The surface this antibody Fv covers is a patch of strands and neighbouring loops on its target, the group-specific protein from the Bacillus cereus group. All structures and binding effects here are predicted by computation, and none is measured.

Target sequence, possibly a single domain: MYQLEYRLRDETPIYHFKQMEIGQIFAHRTTNHHILDGKTYTSISVAVEDDLFVIYVDPSYTSLPNEIYTYKTPHVELHLESPFSSILIDTIDCVNFTNLQMYMGTDYFNWKEKTYTVKDSVVDVGRGVYMLIIDETM

Starting binder: VH: QVQLKESGPGLVQPSQTLSLTCTVSGFSLTDDVLNWVRQATGRGLEWMGGVAGSGSTAYNSALKSRLTITRDTSKSQVFLKMHSLQSEDTATYYCARGQKVGGLIRNFLLAWGQGTTVTVSS VL: DIQMTQSPASLSASLGETVTIECRASEDVTYDLAWYQQKPGKSPQLLIYNTYNLYTGVPSRFSGSGSGTQYSLKINSLQSEDVASYFCQHYFGEPLTFGGGTKLELK

A model of the two together, with the target as the first chain:
Amino acid sequence: MYQLEYRLRDETPIYHFKQMEIGQIFAHRTTNHHILDGKTYTSISVAVEDDLFVIYVDPSYTSLPNEIYTYKTPHVELHLESPFSSILIDTIDCVNFTNLQMYMGTDYFNWKEKTYTVKDSVVDVGRGVYMLIIDETM
Amino acid sequence: QVQLKESGPGLVQPSQTLSLTCTVSGFSLTDDVLNWVRQATGRGLEWMGGVAGSGSTAYNSALKSRLTITRDTSKSQVFLKMHSLQSEDTATYYCARGQKVGGLIRNFLLAWGQGTTVTVSS
Amino acid sequence: DIQMTQSPASLSASLGETVTIECRASEDVTYDLAWYQQKPGKSPQLLIYNTYNLYTGVPSRFSGSGSGTQYSLKINSLQSEDVASYFCQHYFGEPLTFGGGTKLELK
């Protein structure tokens, strides 16, 4: 188990997690947008300080809190990009967070005989849900 | 603080063109989806259309032939124009904000304006 | 277009009762379903989004459930301030469509 801290540009810590698996930490460190305590943050950069992993973020929008847990194992939601509405088209049931972070950190992937381009990524910490915003390539 | 306010004429005549303005504050039109919804007295809600943060528009197919939605992002305003008004277009017209997180767009209507009532009568 | 069928159209209940309002979509909307409350003379207000999630400030006596094409809004321990019309709405693509509404009144 490892530690992860979210910080603003001025070094102000905003969240600190004392026990995370290394795969989960890397999934967070490669995710573009983070929903924490009803607020949305956009990733700037990442750092390692001794035994502490750090993600630097800027505030973005206030997001709505997640009040319902819906997954028992690590999952990635696949949301098809649209100018007016994103559509949840599938989920990936991951064996563990090491497997999950492979999806969160890639630009392209194959799923059910289709190739997808990753356009953006979001983690909803309250729901424990990892999301990819994708477009079909080919 | 998110705020939306509709403005426009209260009374219009049949066959005329309706022009409404939604003025917003507390969020950017380039970041979120803005929708128009109407409600005839004592009746249900009808989505008319909207404009995404990208500037792309979408319209209810029943209204598409006479409806145009535009915006001025520098003034934080969205406009609705609807031609060939008839008595069944009498309704309260609302603008409402959808939600976006990065590239994730979930177009449920988290904030609504107070509405503006438009009566179409001869 | 996805059609939303809401039932009942009207409902009378006593204070403290539990009421349930149903919403059926003509197609699978994959949890992309919201509920709105509209008090007389007011604009609609968001109650629930993503089927289950309470909007900020909404009392915990409201709850949402469902999946696929079948969704429900439940109000536990009905209060006098719950007298309103209730609407479901999907946002699984466009156009957005609403249910016909349920008018809730006290007995």

Binder residues carry H: for the heavy chain or L: for the light chain, numbered sequentially along each. Residues without a prefix, such as H33 or L64, are the target's. Each variant is built on the running best and compared with it.

Q: The claim is that the L:N53→S variant and the running best are predicted to bind about equally. True or false?

A: True, about equally. In CDR-L2, the asparagine only grazes P65, E67 and I68, and serine only grazes N66, so little seems at stake in this pose. The starting design remains the running best.

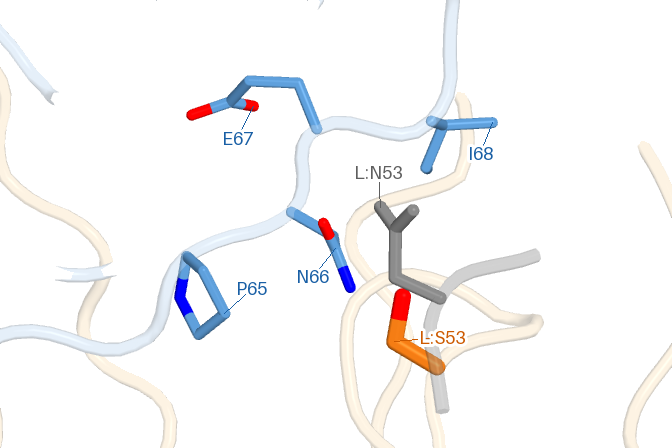
L:N53→S beside P65, N66, E67 and I68, with the old side chain gray, the new one orange and target residues blue. Each close-up shows one of several predicted models, with close polar atoms joined by dashes; the description keeps to bonds found in a majority of the models.

Q: Would you expect L:Y55→Q to destabilise the modelled complex?

A: No, stability likely stays about the same. The CDR-L2 tyrosine rests on L64, which glutamine hardly reaches, while H:A52 picks up contact with P83. The ring appears dispensable here, or its loss is offset. Tyrosine stays.

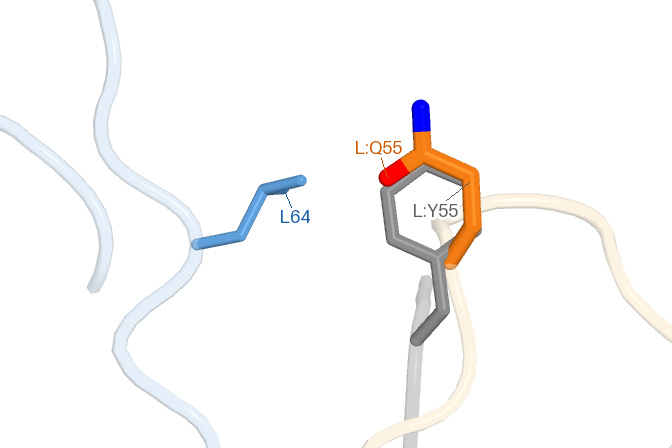
L:Y55→Q beside L64.

Q: Could you tell me whether H:G50→Y/H:A52→M/H:R106→S/L:T30→M is predicted to bind more tightly or more loosely?

A: Much more loosely, and it is dropped. Beforehand, H:G50 and H:A52 in CDR-H2 lie by F84, H:R106 in CDR-H3 brushes H79, and L:T30 in CDR-L1 meets L88. The variant has no reliable pose. Crowding around F84 is plausible, but no single replacement can be blamed.

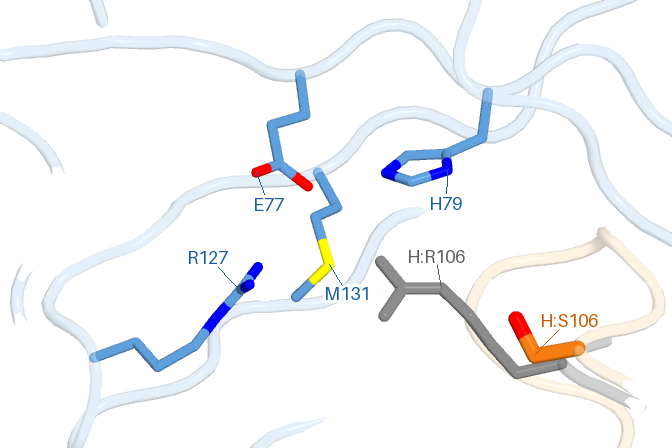
H:R106→S near E77, H79, R127 and M131, with the variant laid onto the earlier pose.

Q: How would predicted binding shift if the binder took on H:D31→G/H:A52→W/H:G102→S/H:G103→Y?

A: It would weaken sharply, so none is kept. Originally, H:D31 in CDR-H1 hydrogen-bonds to Y61 and H:A52 touches F84. In CDR-H3, H:G102 skims H33 and D120, and the H:G103 backbone bonds to S86 and D120. The variant's placement is uncertain, so it is only a guess that these close approaches cannot take larger side chains.

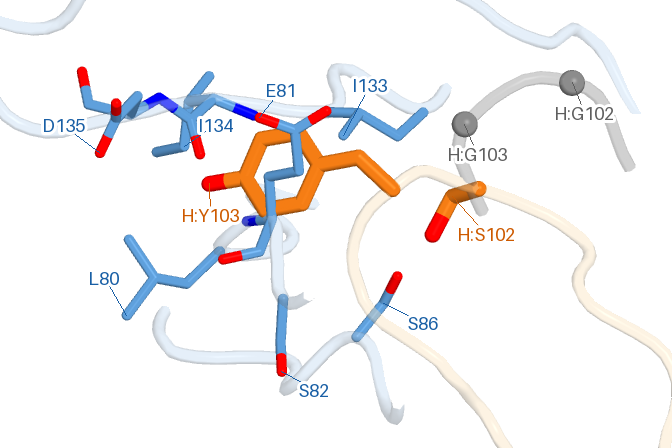
H:G103→Y/H:G102→S near S82, S86 and I133, with the variant laid onto the earlier pose.

Q: Which direction does predicted binding move with L:Y49→I?

A: Upward. This framework tyrosine lies against L64 and hydrogen-bonds to the P65 backbone. Isoleucine gives up both and packs against E67, while H:F108 gains contact with P65. A smaller, branched side chain may let this target loop settle more comfortably. The variant becomes the running best.

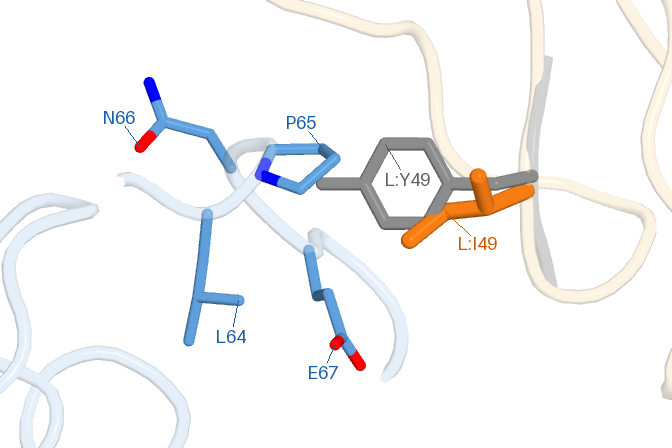
L:Y49→I beside L64, P65, N66 and E67.

Q: The H:A58→W variant and the running best are predicted to bind about equally. True or false?

A: False; the variant is predicted to bind far worse. The CDR-H2 alanine sits against F84, and with tryptophan no convincing pose emerges. The likely reading is that F84 leaves no room for a large ring here. Alanine stays.

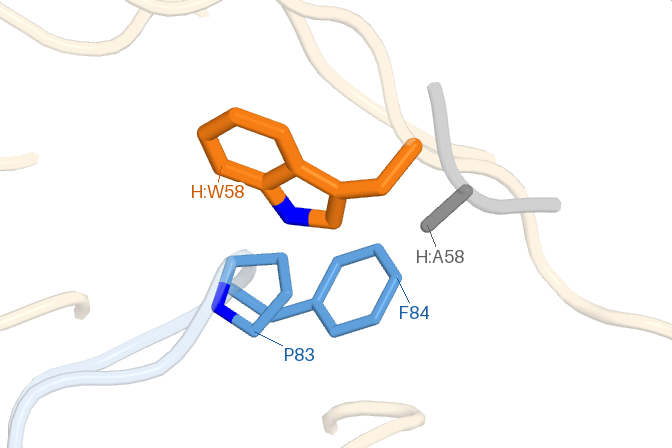
H:A58→W beside P83 and F84.

Q: Would you expect H:G50→P/H:I105→V/L:Y52→K/L:F92→Y to destabilise the modelled complex?

A: No, it is likely stabilised, and all four enter the running best. Proline presses on F84, which glycine only skimmed. In CDR-H3, valine preserves isoleucine's contacts with F84 and S85 and its hydrogen bonds to S86, and adds P83. L:K52 just reaches Y69, where tyrosine had no steady contact, and L:Y92 rests on I87 as phenylalanine did. New hydrogen bonds join H:N107 to the F84 backbone and the L:G93 backbone to S85. A closer fit around F84 may help, but the credit is shared.

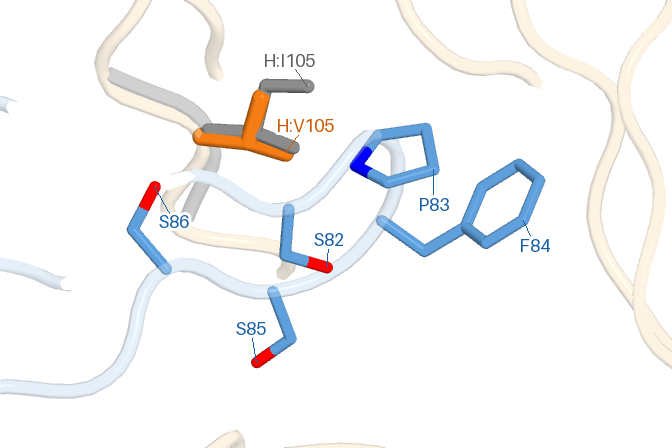
H:I105→V beside S82, P83, F84, S85 and S86.

Q: Would you say H:S56→A/L:I49→V/L:Y91→Q/L:G93→S is predicted to bind more tightly or more loosely?

A: More loosely, and the running best stands. H:A56 still touches F84, and L:Q91 in CDR-L3 retains the backbone bond to S85. However, L:S93 loses glycine's bond to S85, and L:V49 keeps E67 but not P65, which isoleucine reaches in the running best. Either loss could matter, despite a new bond from H:Q99 to the S63 backbone.

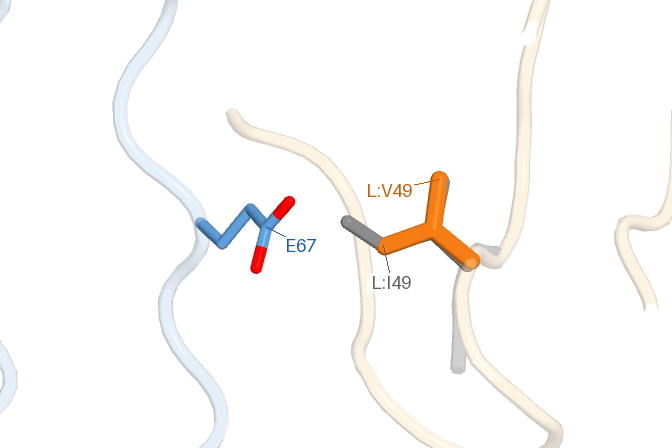
L:I49→V beside E67, with the old binder laid onto the new pose.

Q: How would predicted binding shift with L:D32→N?

A: It would strengthen greatly, giving a new running best. The CDR-L1 aspartate merely brushes S86, whereas asparagine lies against L88 and hydrogen-bonds to its backbone. An amide can donate a hydrogen bond and carries no charge to bury, which probably suits this strand. Elsewhere, H:V101 gains T40, H:L104 gains M131 and L:T30 gains I89. The improvement comes even though H:V105 leaves F84 and both L:Y91 and L:G93 lose their bonds to S85.

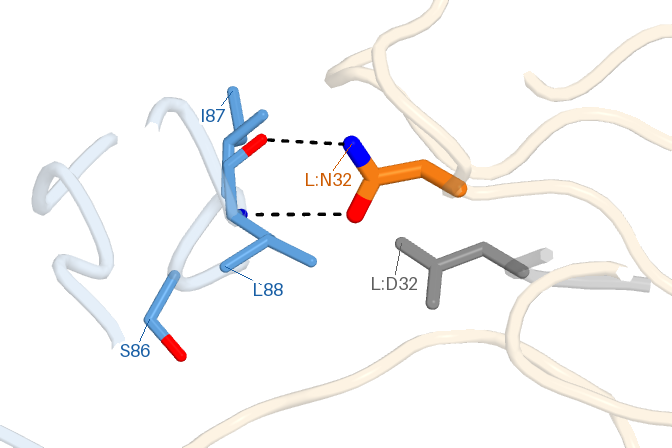
L:D32→N beside S86, I87 and L88.

Q: Which way does predicted binding move with H:V101→M?

A: Downward. This CDR-H3 valine nestles among H33, I35, T40, L64 and V122. Methionine holds only I35, and H:L104 loses M131. A long, unbranched side chain seems to fill the hollow poorly, and valine stays.

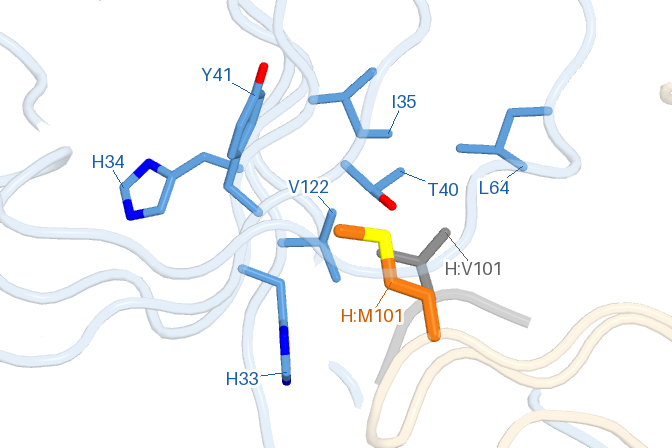
H:V101→M among H33, I35, T40, L64 and V122.

Q: H:V101→L leaves predicted binding about where it is. True or false?

A: True. Leucine keeps H33, I35, T40 and V122 but lets go of L64, and the H:K100 backbone gains a bond to T62. Taken with methionine, this suggests the hollow prefers a branched hydrophobic residue and allows some latitude in size. The running best keeps valine.

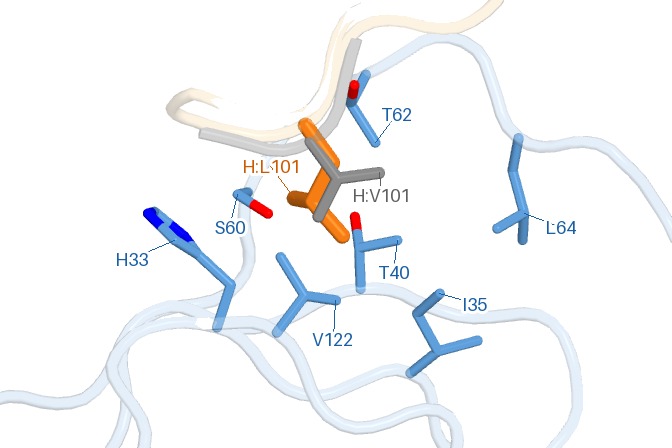
H:V101→L among H33, I35, T40, T62, L64 and V122.

Q: Would you expect L:N53→Y to destabilise the modelled complex?

A: Yes, severely, and it is set aside. By now the asparagine hydrogen-bonds to E67 and lies against Y69. Tyrosine touches both but loses the bond, and contacts regained with F84, S85 and S86 do not compensate. Since serine was tolerated in the earlier pose, the trouble may be bulk as much as the missing bond.

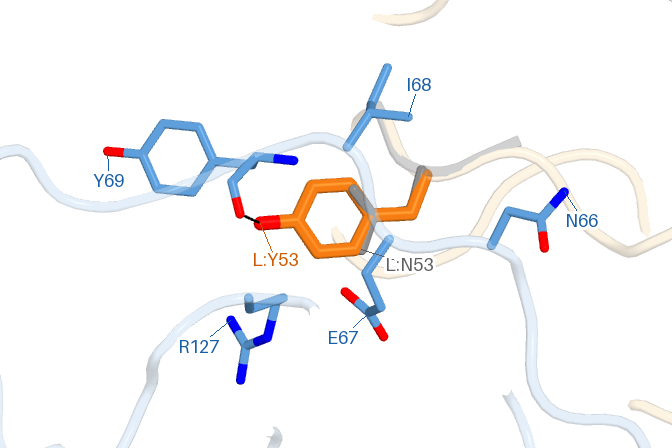
L:N53→Y near E67, Y69 and R127, with the old binder laid onto the new pose.

Q: Could you tell me whether H:S56→M/H:G102→S/H:N107→I/L:Y55→F is predicted to bind more tightly or more loosely?

A: Far more loosely, so none carries forward. H:M56 stays on F84 and L:F55 on P65, while H:S102 gains a backbone bond to H33 and L:Y31 meets L88. H:I107 trades asparagine's bond to the F84 backbone for packing on F84 and S85, and H:V101 loses I35, T40 and V122. CDR-H3 appears to be unseated, though the responsible replacement is unknown.

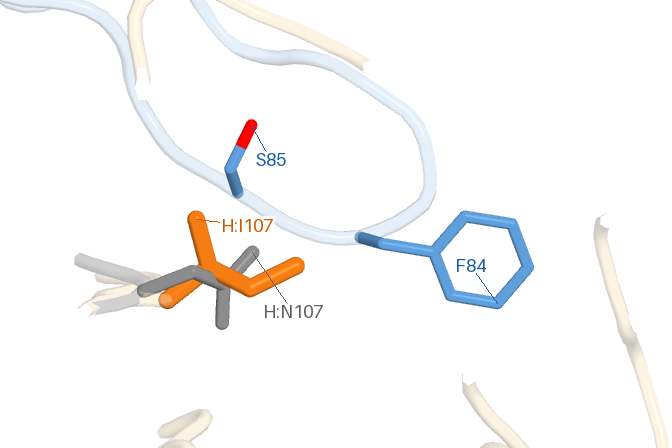
H:N107→I beside F84 and S85.

Q: How would predicted binding shift if the binder took on H:F27→L?

A: It would probably not shift. The CDR-H1 phenylalanine only grazes Y61 and leucine makes no lasting contact, so the position seems peripheral. The running best is unchanged.

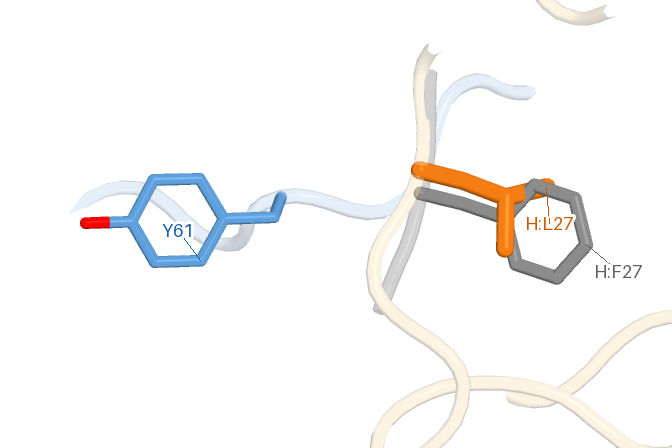
H:F27→L near Y61.

Q: Which direction does predicted binding move with H:F27→L/H:P50→R/L:K52→E/L:T56→A?

A: Downward, and the variant is dropped. H:L27 now rests on Y61, but its neutral result alone points to the other replacements. H:R50 still touches F84, while H:A58 loses that contact and H:N107 its bond there. L:E52 loses the packing that lysine has developed with Y69. L:A56 packs on P65 and N66, bonding to the N66 backbone through its own backbone in place of threonine's bond, and H:G103 regains S86. Disturbance around F84 or Y69 could explain the decline.

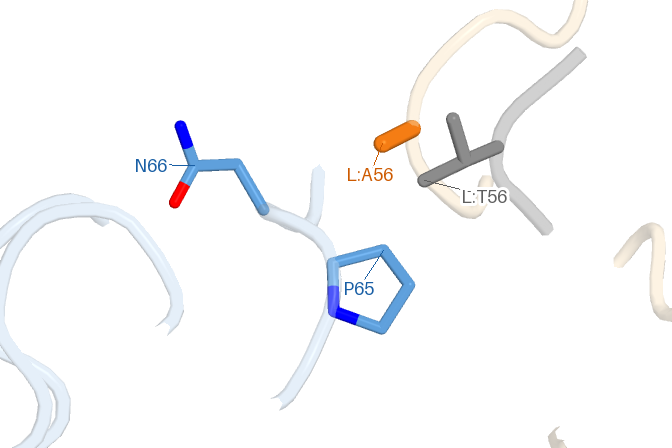
L:T56→A beside P65 and N66.

The best design overall carries H:G50→P/H:I105→V/L:D32→N/L:Y49→I/L:Y52→K/L:F92→Y. It is predicted to bind far better than the start, with a confidently modelled interface.

Final binder: VH: QVQLKESGPGLVQPSQTLSLTCTVSGFSLTDDVLNWVRQATGRGLEWMGPVAGSGSTAYNSALKSRLTITRDTSKSQVFLKMHSLQSEDTATYYCARGQKVGGLVRNFLLAWGQGTTVTVSS VL: DIQMTQSPASLSASLGETVTIECRASEDVTYNLAWYQQKPGKSPQLLIINTKNLYTGVPSRFSGSGSGTQYSLKINSLQSEDVASYFCQHYYGEPLTFGGGTKLELK

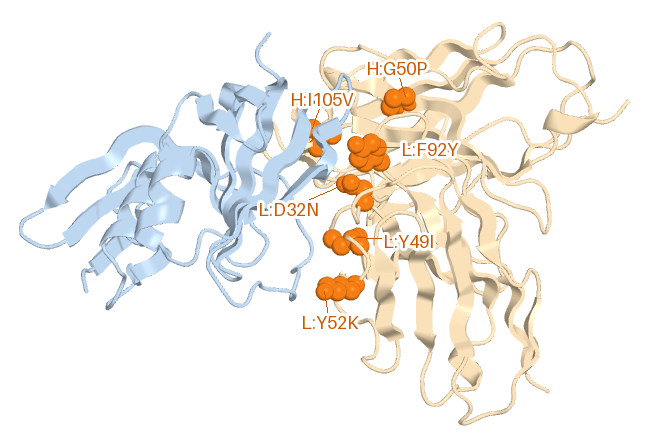
The whole final complex, with the target pale blue, the binder pale orange and side chains that differ from the start as orange spheres.

Q: What does this target want from a binder?

A: The predictions favor compact residues around F84, supplied by H:P50, H:A52, H:S56 and H:A58. They favor a branched hydrophobic side chain at H:101 among H33, I35, T40 and V122, with H:L104 covering H79, M131 and I133. Hydrogen bonds run along the target backbone, from H:N107 to F84, H:V105 to S86 and L:N32 to L88, where a neutral amide does far better than an acid. Along the L64 to Y69 loop, the predictions prefer isoleucine to tyrosine at L:49 and a small polar residue at L:53, while H:R106 forms a salt bridge with E67.

They disfavor tryptophan at H:58, tyrosine at L:53 and methionine at H:101. Enlarging H:A52, H:G102 or H:G103 also looks risky, although that evidence comes only from combined replacements.